The target is the DUF6841 domain-containing protein from unclassified Alphaproteobacteria, and the binder is a nanobody.

Target sequence: MLLVLAACETNPSAPSLSPERVVEQFMWGYTEAWNRHDSATIARDFYRTGPSVEEQTASLERGFEGLRAQGYKQSAIHEVKACITGEDTAWAAMKFSRIKADGEPLPPKDRASSYTLKKFADGWRITSLGGAVADQPLACPAA
Starting nanobody: EVQLVESGGGVVQPGGSLRLSCVASRIDLSKMMIAWYRQTPGNQRDWLATIVRDISRLYADSVKGRFTVSRDNAKNTVYLQMNSLRPEDTALYYCRDVNTGYWGQGTLVTVSS

Here is the predicted structure of the unmutated complex.
Amino acid sequence: MLLVLAACETNPSAPSLSPERVVEQFMWGYTEAWNRHDSATIARDFYRTGPSVEEQTASLERGFEGLRAQGYKQSAIHEVKACITGEDTAWAAMKFSRIKADGEPLPPKDRASSYTLKKFADGWRITSLGGAVADQPLACPAA
Amino acid sequence: EVQLVESGGGVVQPGGSLRLSCVASRIDLSKMMIAWYRQTPGNQRDWLATIVRDISRLYADSVKGRFTVSRDNAKNTVYLQMNSLRPEDTALYYCRDVNTGYWGQGTLVTVSS
């Protein structure tokens, strides 16, 4: 599969992505917005974790302000795993490092997060964020 | 002993291109976090780009769109493709294994007419 981000432009009969790959691509879109520190886009297009987009945006902006104060620039992804957990539900996890503007990791170097997702009429959204253990393999939740 | 060897530096005209290589001995670069830096005399090393396995590529704002980092696992090599070079890109270029902290010896790039 050539770069799927452009797949719909050149071959109308190209195979659909698997559901897991769709969720993985969603997570990469989220990461792109995260790496721009784009609180509004994250809250609007990637989250449904709180009562309003405005409240979620403000919370993200405060979080990014705190990260920037520590020298944070962007996250480097080491691993992404996505699992379908139900008809309209999914789980994902990432291993990553936070990178400062000088290219050095913001400690701790090895981090992991997990995400619960639900598919709404207008697309997937992250509905909760959880922890994952950086030194453990990423694994789908038990069925 | 881990060693990183950069190569591919040289003299190029403004607007030209160069591809730098970072070859590792005794480590598997396909599983590591490798970054490129450059340094001019009297200044700190500037971060340029980072590649993590075959998954993530990150760039400093100053080179985004002109530089591309990539790798060839069969050759245990990470590349920095530099396009649209400018005189201010003149520097000693280093690769670094971020996990171990090892630096290469550097390869000189000179952009001048």

Every structure and every outcome below is computed, not measured: a change in binding here means a change in how favorably a structure prediction model rates the interface. Residues are numbered sequentially along each chain as shown, not by an antibody scheme.

## Variant 1: Arg53Asn/Ser56Lys/Asn99Gln

Problem: In the starting design, Arg53 and Ser56 sit in CDR2 of the binder and Asn99 sits in CDR3. The Arg53 side chain hydrogen-bonds to the backbone of the target's His78. Ser56 does the same to the backbone of Ile77 and also packs against that residue. Asn99 hydrogen-bonds to Lys109. What happens if all three polar residues are exchanged for other polar ones?

Solution: The variant is predicted to be strongly deleterious, and the starting design remains the best design so far. The model no longer places the binder with confidence, so no new contacts can be read. One likely factor is Ser56Lys, which puts a long, charged side chain where a small neutral one fitted, but the three edits are not separated.

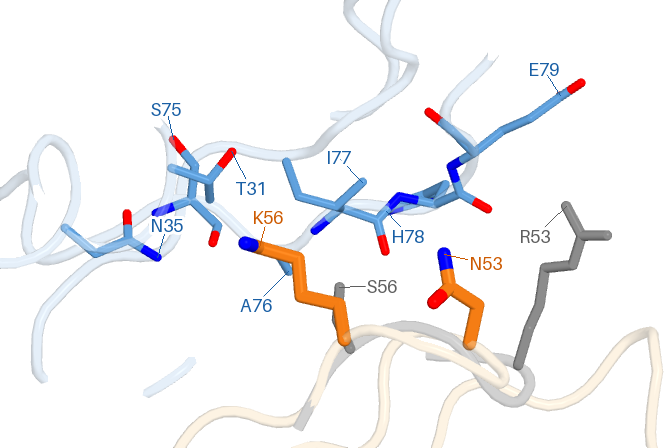
Close-up of Arg53Asn and Ser56Lys, laid onto the earlier design's pose, with the old side chains in gray, the new ones in orange and target residues including Ile77, His78 and Glu79 in blue. In every panel, a dashed line is a polar contact in that particular model; some don't hold up in repeat predictions, and the text doesn't count them.

## Variant 2: Ile55Met/Leu58Gly

Problem: Ile55 and Leu58 are both greasy CDR2 residues. Ile55 packs on the target's Trp28 and Ile77, while Leu58 packs on Gln74 and Ala76. Can Ile55 become the more flexible Met while Leu58 gives up its side chain altogether?

Solution: This is expected to be a far weaker binder than the best design so far, which stays unchanged. The predicted complex loses its definition. Glycine has no side chain to cover Gln74 and Ala76, which probably hurts, though the share due to Ile55Met is unknown.

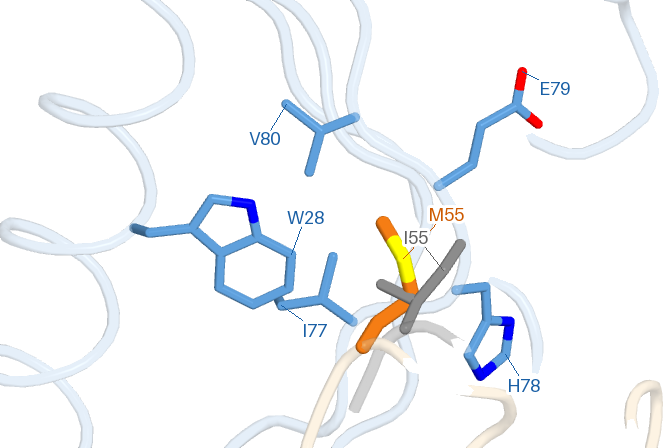
Close-up of Ile55Met beside the target's Trp28, Ile77 and His78.

## Variant 3: Met33Val/Ile55Gly/Ser56Arg

Problem: Met33, in CDR1, packs on the target's Ile99. Ile55 covers Trp28 and Ile77, and Ser56 bonds to the backbone of Ile77 while packing on it. This variant shortens the first, strips the second to glycine and makes the third large and positive. Does the interface tolerate that?

Solution: The three edits together are predicted to destabilize the complex severely, so the best design so far is kept. No dependable arrangement of the two chains emerges. A plausible reason is the loss of nonpolar surface at positions 33 and 55, but Ser56Arg could matter just as much.

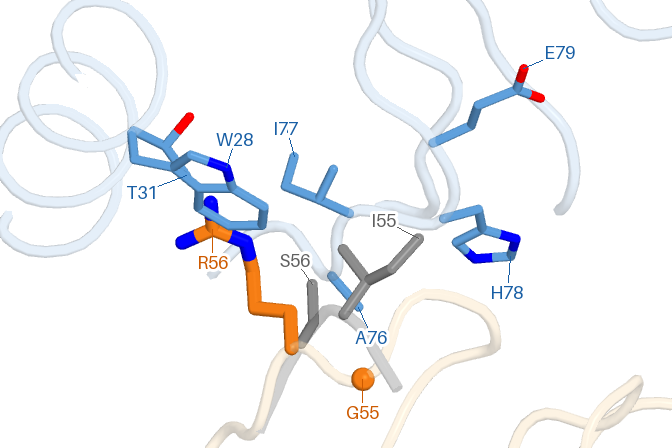
Close-up of Ile55Gly and Ser56Arg, laid onto the earlier design's pose, near the target's Trp28, Ile77 and His78.

## Variant 4: Asp54Ser/Ile55Thr

Problem: Asp54, in CDR2, has no steady contact with the target. Its neighbor Ile55 packs on Trp28 and Ile77. What does the pair do when Asp54 becomes the neutral Ser and Ile55 the smaller, more polar Thr?

Solution: A large loss is predicted, and the best design so far carries on as it was. The model again fails to commit to a binding arrangement. Threonine offers less nonpolar surface to Trp28 and Ile77, which may explain part of the loss; the effect of Asp54Ser cannot be told apart here.

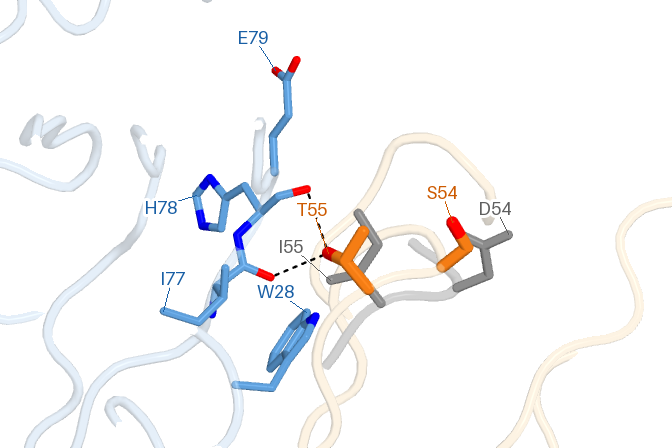
Close-up of Asp54Ser and Ile55Thr near the target's Trp28, Ile77, His78 and Glu79.

## Variant 5: Ser30Gly/Met33Phe/Ile55Arg

Problem: Ser30, in CDR1, makes no steady contact. Met33 packs on Ile99, and Ile55 packs on Trp28 and Ile77. Here Ser30 becomes Gly, Met33 gains an aromatic ring and Ile55 becomes a long, positive Arg. Is that a better match for this surface?

Solution: The variant is predicted to be beneficial and becomes the best design so far. Phe33 now packs on His78, Ser97, Ile99 and Lys109, a much wider footprint than Met33 had. Arg55 keeps Trp28 and exchanges Ile77 for His78, and the unchanged Arg53 also packs on His78. The broad, flat ring at position 33 is a likely contributor, though no variant isolates it.

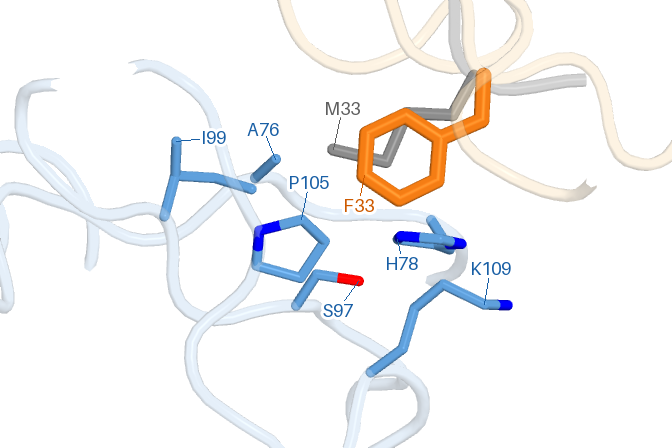
Close-up of Met33Phe among the target's His78, Ser97, Ile99 and Lys109.

## Variant 6: Arg53Ser/Leu58Arg

Problem: In the best design so far, Arg53 bonds to the backbone of His78, packs on that residue and forms a salt bridge with Glu79. Leu58 packs on Gln74 and Ala76. Can Arg53 shrink to Ser while a positive charge moves in at position 58?

Solution: The pair is predicted to be highly deleterious and is not carried forward. The complex is no longer modelled with any certainty. Arg58 would bring charge to a spot that held a nonpolar side chain, with the target's positive Lys73 in the same area, so poor compatibility there is a reasonable inference.

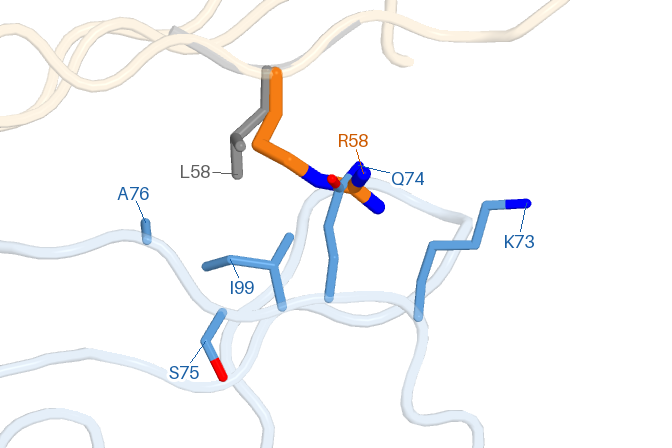
Close-up of Leu58Arg, laid onto the earlier design's pose, with the target's Lys73, Gln74, Ser75, Ala76 and Ile99.

## Variant 7: Arg53Lys/Arg55Tyr/Asn99Tyr

Problem: Arg53 has its bond to the His78 backbone, its packing on His78 and its salt bridge with Glu79. Arg55 packs on Trp28 and His78, and Asn99 hydrogen-bonds to Lys109. Do a shorter positive residue at 53 and two tyrosines at 55 and 99 improve on this?

Solution: The change is predicted to be neutral, and the best design so far is retained. Lys53 keeps its contacts with His78 but not the salt bridge. Tyr55 spreads over Trp28, Ile77, His78, Glu79 and Val80. Tyr99 hydrogen-bonds to His78 and Asp110, packs on those two and Lys109, and bonds to Lys109 through its own backbone. Phe33, meanwhile, stops packing on Lys109. More contacts do not bring a better prediction here, and the contacts alone do not say why.

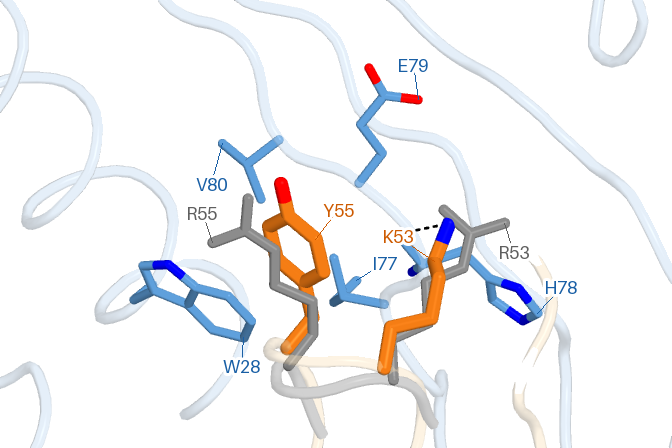
Close-up of Arg53Lys and Arg55Tyr near the target's Trp28, Ile77, His78, Glu79 and Val80.

## Variant 8: Arg53Asn/Tyr59His

Problem: Arg53 still holds His78 and Glu79. Tyr59, at the far end of CDR2, only grazes Gln74. What follows when Arg53 becomes the short, uncharged Asn and Tyr59 becomes His?

Solution: It is expected to be a stronger binder and becomes the best design so far. Asn53 gives up the salt bridge but hydrogen-bonds to the backbone of both Ile77 and His78. His59 touches Gln74 as lightly as Tyr59 did. Nearby, Val52 adds Ala76, and Ser56 trades Ala76 for Trp28. Asparagine's compact polar group may suit the exposed backbone, but the credit is shared with Tyr59His.

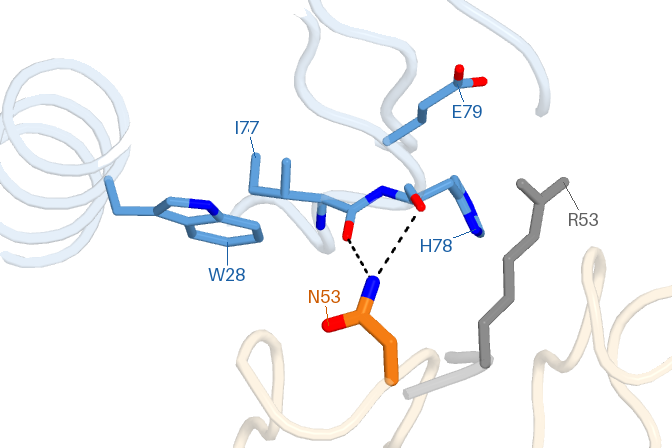
Close-up of Arg53Asn with the target's Trp28, Ile77, His78 and Glu79.

## Variant 9: Phe33Tyr/Asn53Leu/His59Ser

Problem: Phe33 packs on His78, Ser97, Ile99 and Lys109. Asn53 bonds to the backbone of Ile77 and His78, and His59 lightly touches Gln74. Could a hydroxyl on the ring at 33, a greasy residue at 53 and a small one at 59 do the job as well?

Solution: The combination is predicted to be strongly deleterious, leaving the best design so far in place. Tyr33 no longer packs on Ile99, Leu53 has only a faint contact with His78, and Ser59 is no closer to Gln74 than His59 was. Val52 also loses Ala76, and Ser56 shifts from Trp28 back to Ala76. Leucine's side chain cannot hydrogen-bond, which probably accounts for some of the loss.

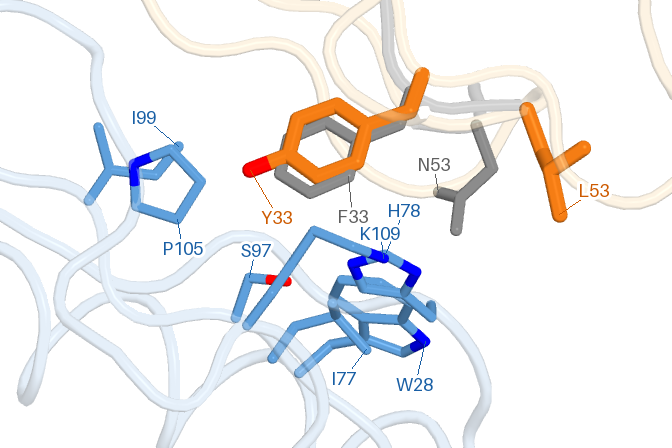
Close-up of Phe33Tyr and Asn53Leu near the target's Ile77, His78, Ser97, Ile99 and Lys109.

## Variant 10: Leu29Pro/Asp54Ser

Problem: Neither Leu29 in CDR1 nor Asp54 in CDR2 has a steady contact with the target. Does changing them, to the rigid Pro and the neutral Ser, matter at all?

Solution: The model sees essentially no difference, so the best design so far stands. Neither new residue gains a steady contact. Phe33 adds Ala76, while Asn53 loses its bond to the His78 backbone. That small exchange fits a neutral result.

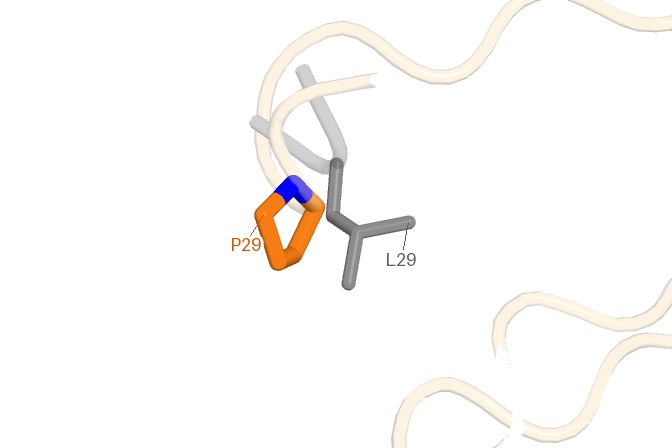
Close-up of Leu29Pro, with no target residue close enough to be drawn.

## Variant 11: Met32Ser/Leu58Lys

Problem: Met32, in CDR1, makes only marginal contact with His78. Leu58 now packs on Gln74, Ser75, Ala76 and Ile99. What if the first becomes small and polar and the second long and positive?

Solution: This variant is expected to be a much weaker binder, and the best design so far does not change. The predicted pose falls apart. As with Arg at this position, Lys58 would replace nonpolar packing with a charge, the likelier problem given how little Met32 touches.

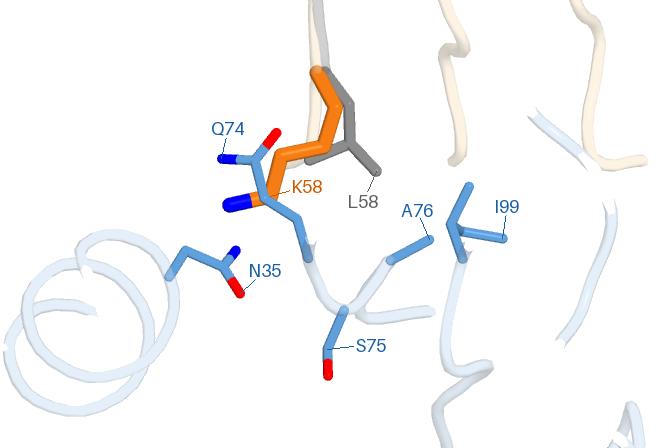
Close-up of Leu58Lys, laid onto the earlier design's pose, with the target's Gln74, Ser75, Ala76 and Ile99.

## Variant 12: Asn53Arg/Asp54Ser

Problem: Asn53 bonds to the backbone of Ile77 and His78, whereas Asp54 has no steady contact. This variant returns position 53 to Arg and makes 54 Ser. Is the exchange worth it?

Solution: The pair is predicted to stabilize the complex, and it becomes the best design so far. Arg53 finds no steady contact this time. Ser54 instead packs on Trp28 and hydrogen-bonds to the backbone of Ile77. Tyr37 gains a bond to the backbone of Asp102, and Val52 loses Ala76. Small, neutral serine seems to suit this spot, yet Asp54Ser was neutral alongside Leu29Pro, so its benefit may depend on its neighbors.

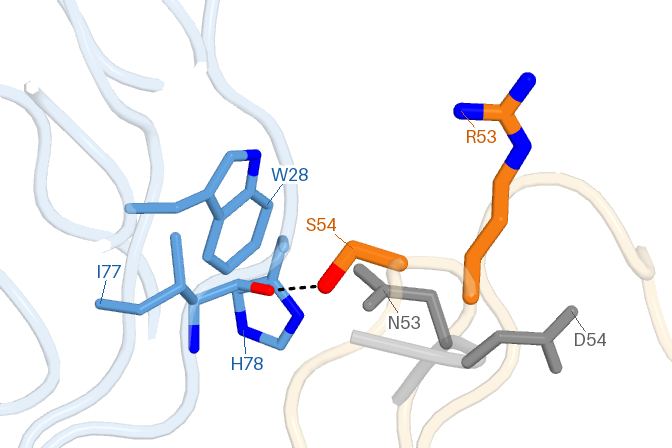
Close-up of Asn53Arg and Asp54Ser with the target's Trp28, Ile77 and His78.

## Variant 13: Ser54Met/Ser56Ile

Problem: Ser54 and Ser56 each pack on Trp28 and hydrogen-bond to the backbone of Ile77; Ser56 packs on Ile77 too. Can greasy side chains replace both?

Solution: The swap is predicted to be severely deleterious, and the best design so far remains. No trustworthy interface is modelled. Met and Ile side chains cannot make the serines' hydrogen bonds, which is the probable cause.

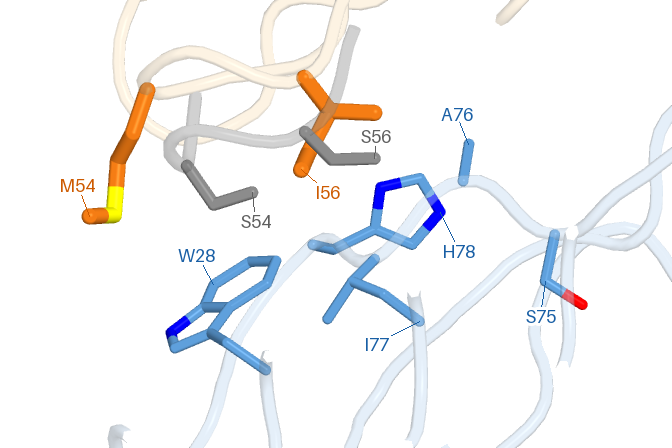
Close-up of Ser54Met and Ser56Ile near the target's Trp28, Ser75, Ala76, Ile77 and His78.

## Variant 14: Ser56Gly/Leu58Met

Problem: Ser56 packs on Trp28 and Ile77 and bonds to the Ile77 backbone. Leu58 packs on Gln74, Ser75, Ala76 and Ile99. Does it suffice to keep a nonpolar residue at 58, now Met, while 56 loses its side chain?

Solution: A large drop is predicted, so neither edit is kept. The binder's placement becomes uncertain. Glycine removes the hydroxyl that bonded to Ile77, a likely cost, but Leu58Met may add to it.

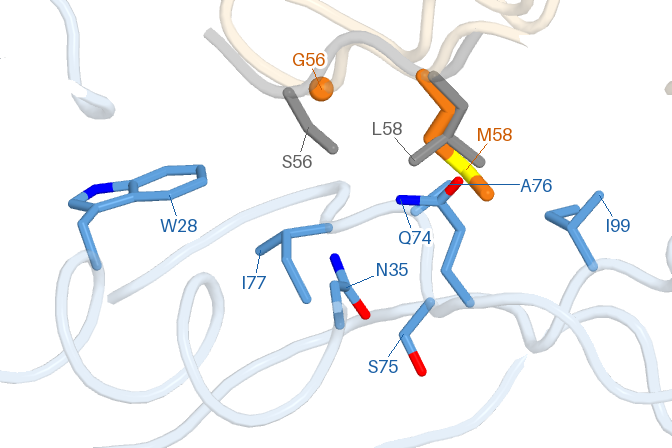
Close-up of Ser56Gly and Leu58Met with the target's Trp28, Gln74, Ser75, Ala76, Ile77 and Ile99.

## Variant 15: Val52Gly/Leu58Ile

Problem: Val52, in CDR2, packs on His78, and Leu58 covers Gln74, Ser75, Ala76 and Ile99. What if 52 is stripped to Gly and 58 takes the similarly greasy, differently branched Ile?

Solution: The complex is predicted to be greatly destabilized, and the best design so far is unchanged. The model gives no firm pose. Losing the nonpolar side chain at 52 is a plausible reason, though Ile58 cannot be cleared.

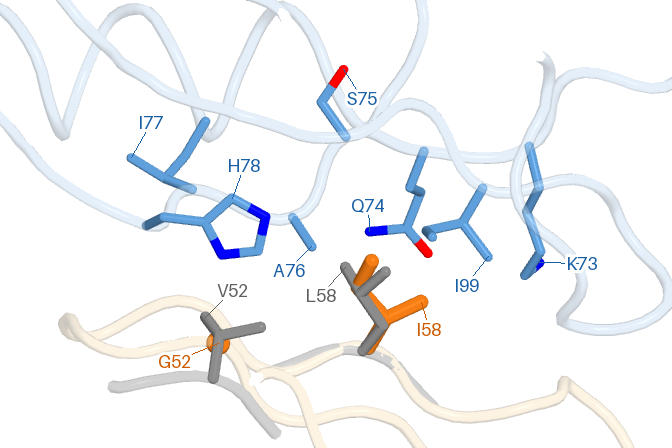
Close-up of Val52Gly and Leu58Ile near the target's Gln74, Ser75, Ala76, His78 and Ile99.

## Variant 16: Arg55Phe/Asn99His

Problem: Arg55 packs on Trp28, and Asn99 hydrogen-bonds to Lys109. Would an aromatic ring at 55 and a bulkier polar residue at 99 serve better?

Solution: The variant is predicted to be strongly deleterious, and the best design so far stays. Phe55 does pack on Trp28 and His78, but His99 merely brushes His78 and Lys109. Arg53 regains its bond to the His78 backbone and Ser56 packs on Ala76, while Ser54 loses both its contacts and Tyr37 its bond to the Asp102 backbone. The lost hydrogen bonds probably outweigh the added packing.

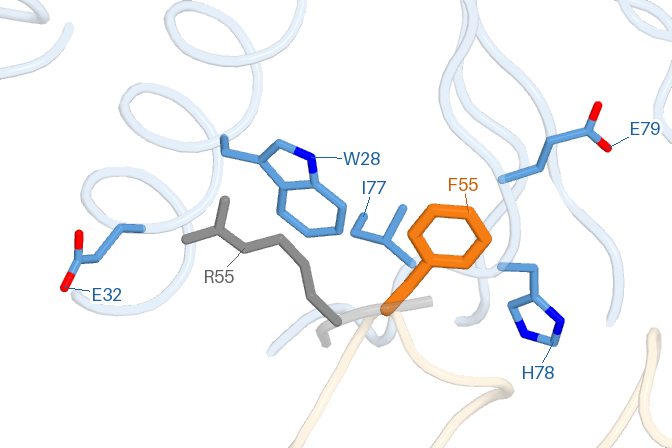
Close-up of Arg55Phe with the target's Trp28, Ile77, His78 and Glu79.

## The best design overall

The best design is the one reached with Asn53Arg/Asp54Ser. Relative to the start it carries Ser30Gly/Met33Phe/Asp54Ser/Ile55Arg/Tyr59His, with position 53 back to its original Arg. It is expected to be a far stronger binder than the starting design, and its interface is modelled with confidence.

Final nanobody: EVQLVESGGGVVQPGGSLRLSCVASRIDLGKMFIAWYRQTPGNQRDWLATIVRSRSRLHADSVKGRFTVSRDNAKNTVYLQMNSLRPEDTALYYCRDVNTGYWGQGTLVTVSS

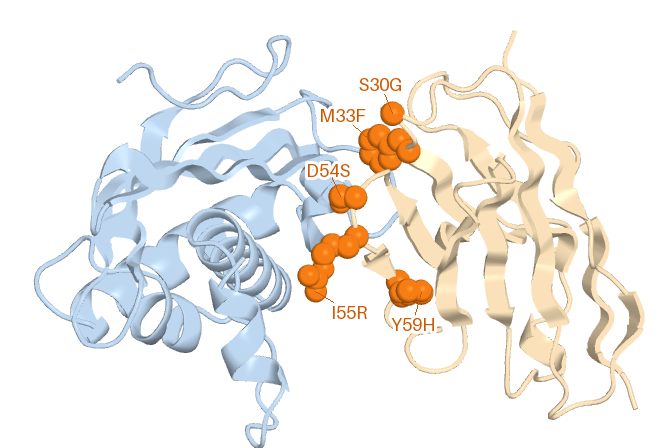
The whole final complex, with the target in pale blue, the binder in pale orange and the side chains that differ from the start as orange spheres.

## What this target wants from a binder

The predictions favor a CDR2 that lies along the target's strand from Gln74 to His78 and reaches Trp28. Position 58 appears to want Leu: Gly, Arg, Lys, Met and Ile all occur in variants that fare far worse, though always with a partner edit. Position 56 looks best as Ser, small and able to hydrogen-bond to the Ile77 backbone; Lys, Arg, Ile and Gly each appear in large losses. Ser is also favored at 54, less firmly, since its effect varies with its companions.

At position 33, Phe is favored for its broad packing around His78 and Ile99, while Val and Tyr appear only in losing combinations. Arg at 55 suits Trp28; Tyr there came out neutral in company, and Gly, Thr, Met and Phe all sit in poor variants. Position 53 is more forgiving, with Arg, Lys and Asn all found in good designs, but Leu and Ser only in poor ones. Val52 is best left nonpolar, on the evidence of one paired edit.

In CDR3, Asn99 is a sound choice for bonding to Lys109: Tyr is tolerated, whereas Gln and His accompany losses. Several contacts were never varied and are best kept by default: Asp61 with Lys73, Arg96 and Tyr37 with Glu104, Trp47 with Asp102 and Gly103, and Val98 with Pro105.

What to avoid, then, is charge at 56 or 58, glycine where a side chain covers the strand, and greasy replacements for the serines that bond to its backbone. Because every variant combined edits, these are preferences of the predictions, still to be tested one residue at a time.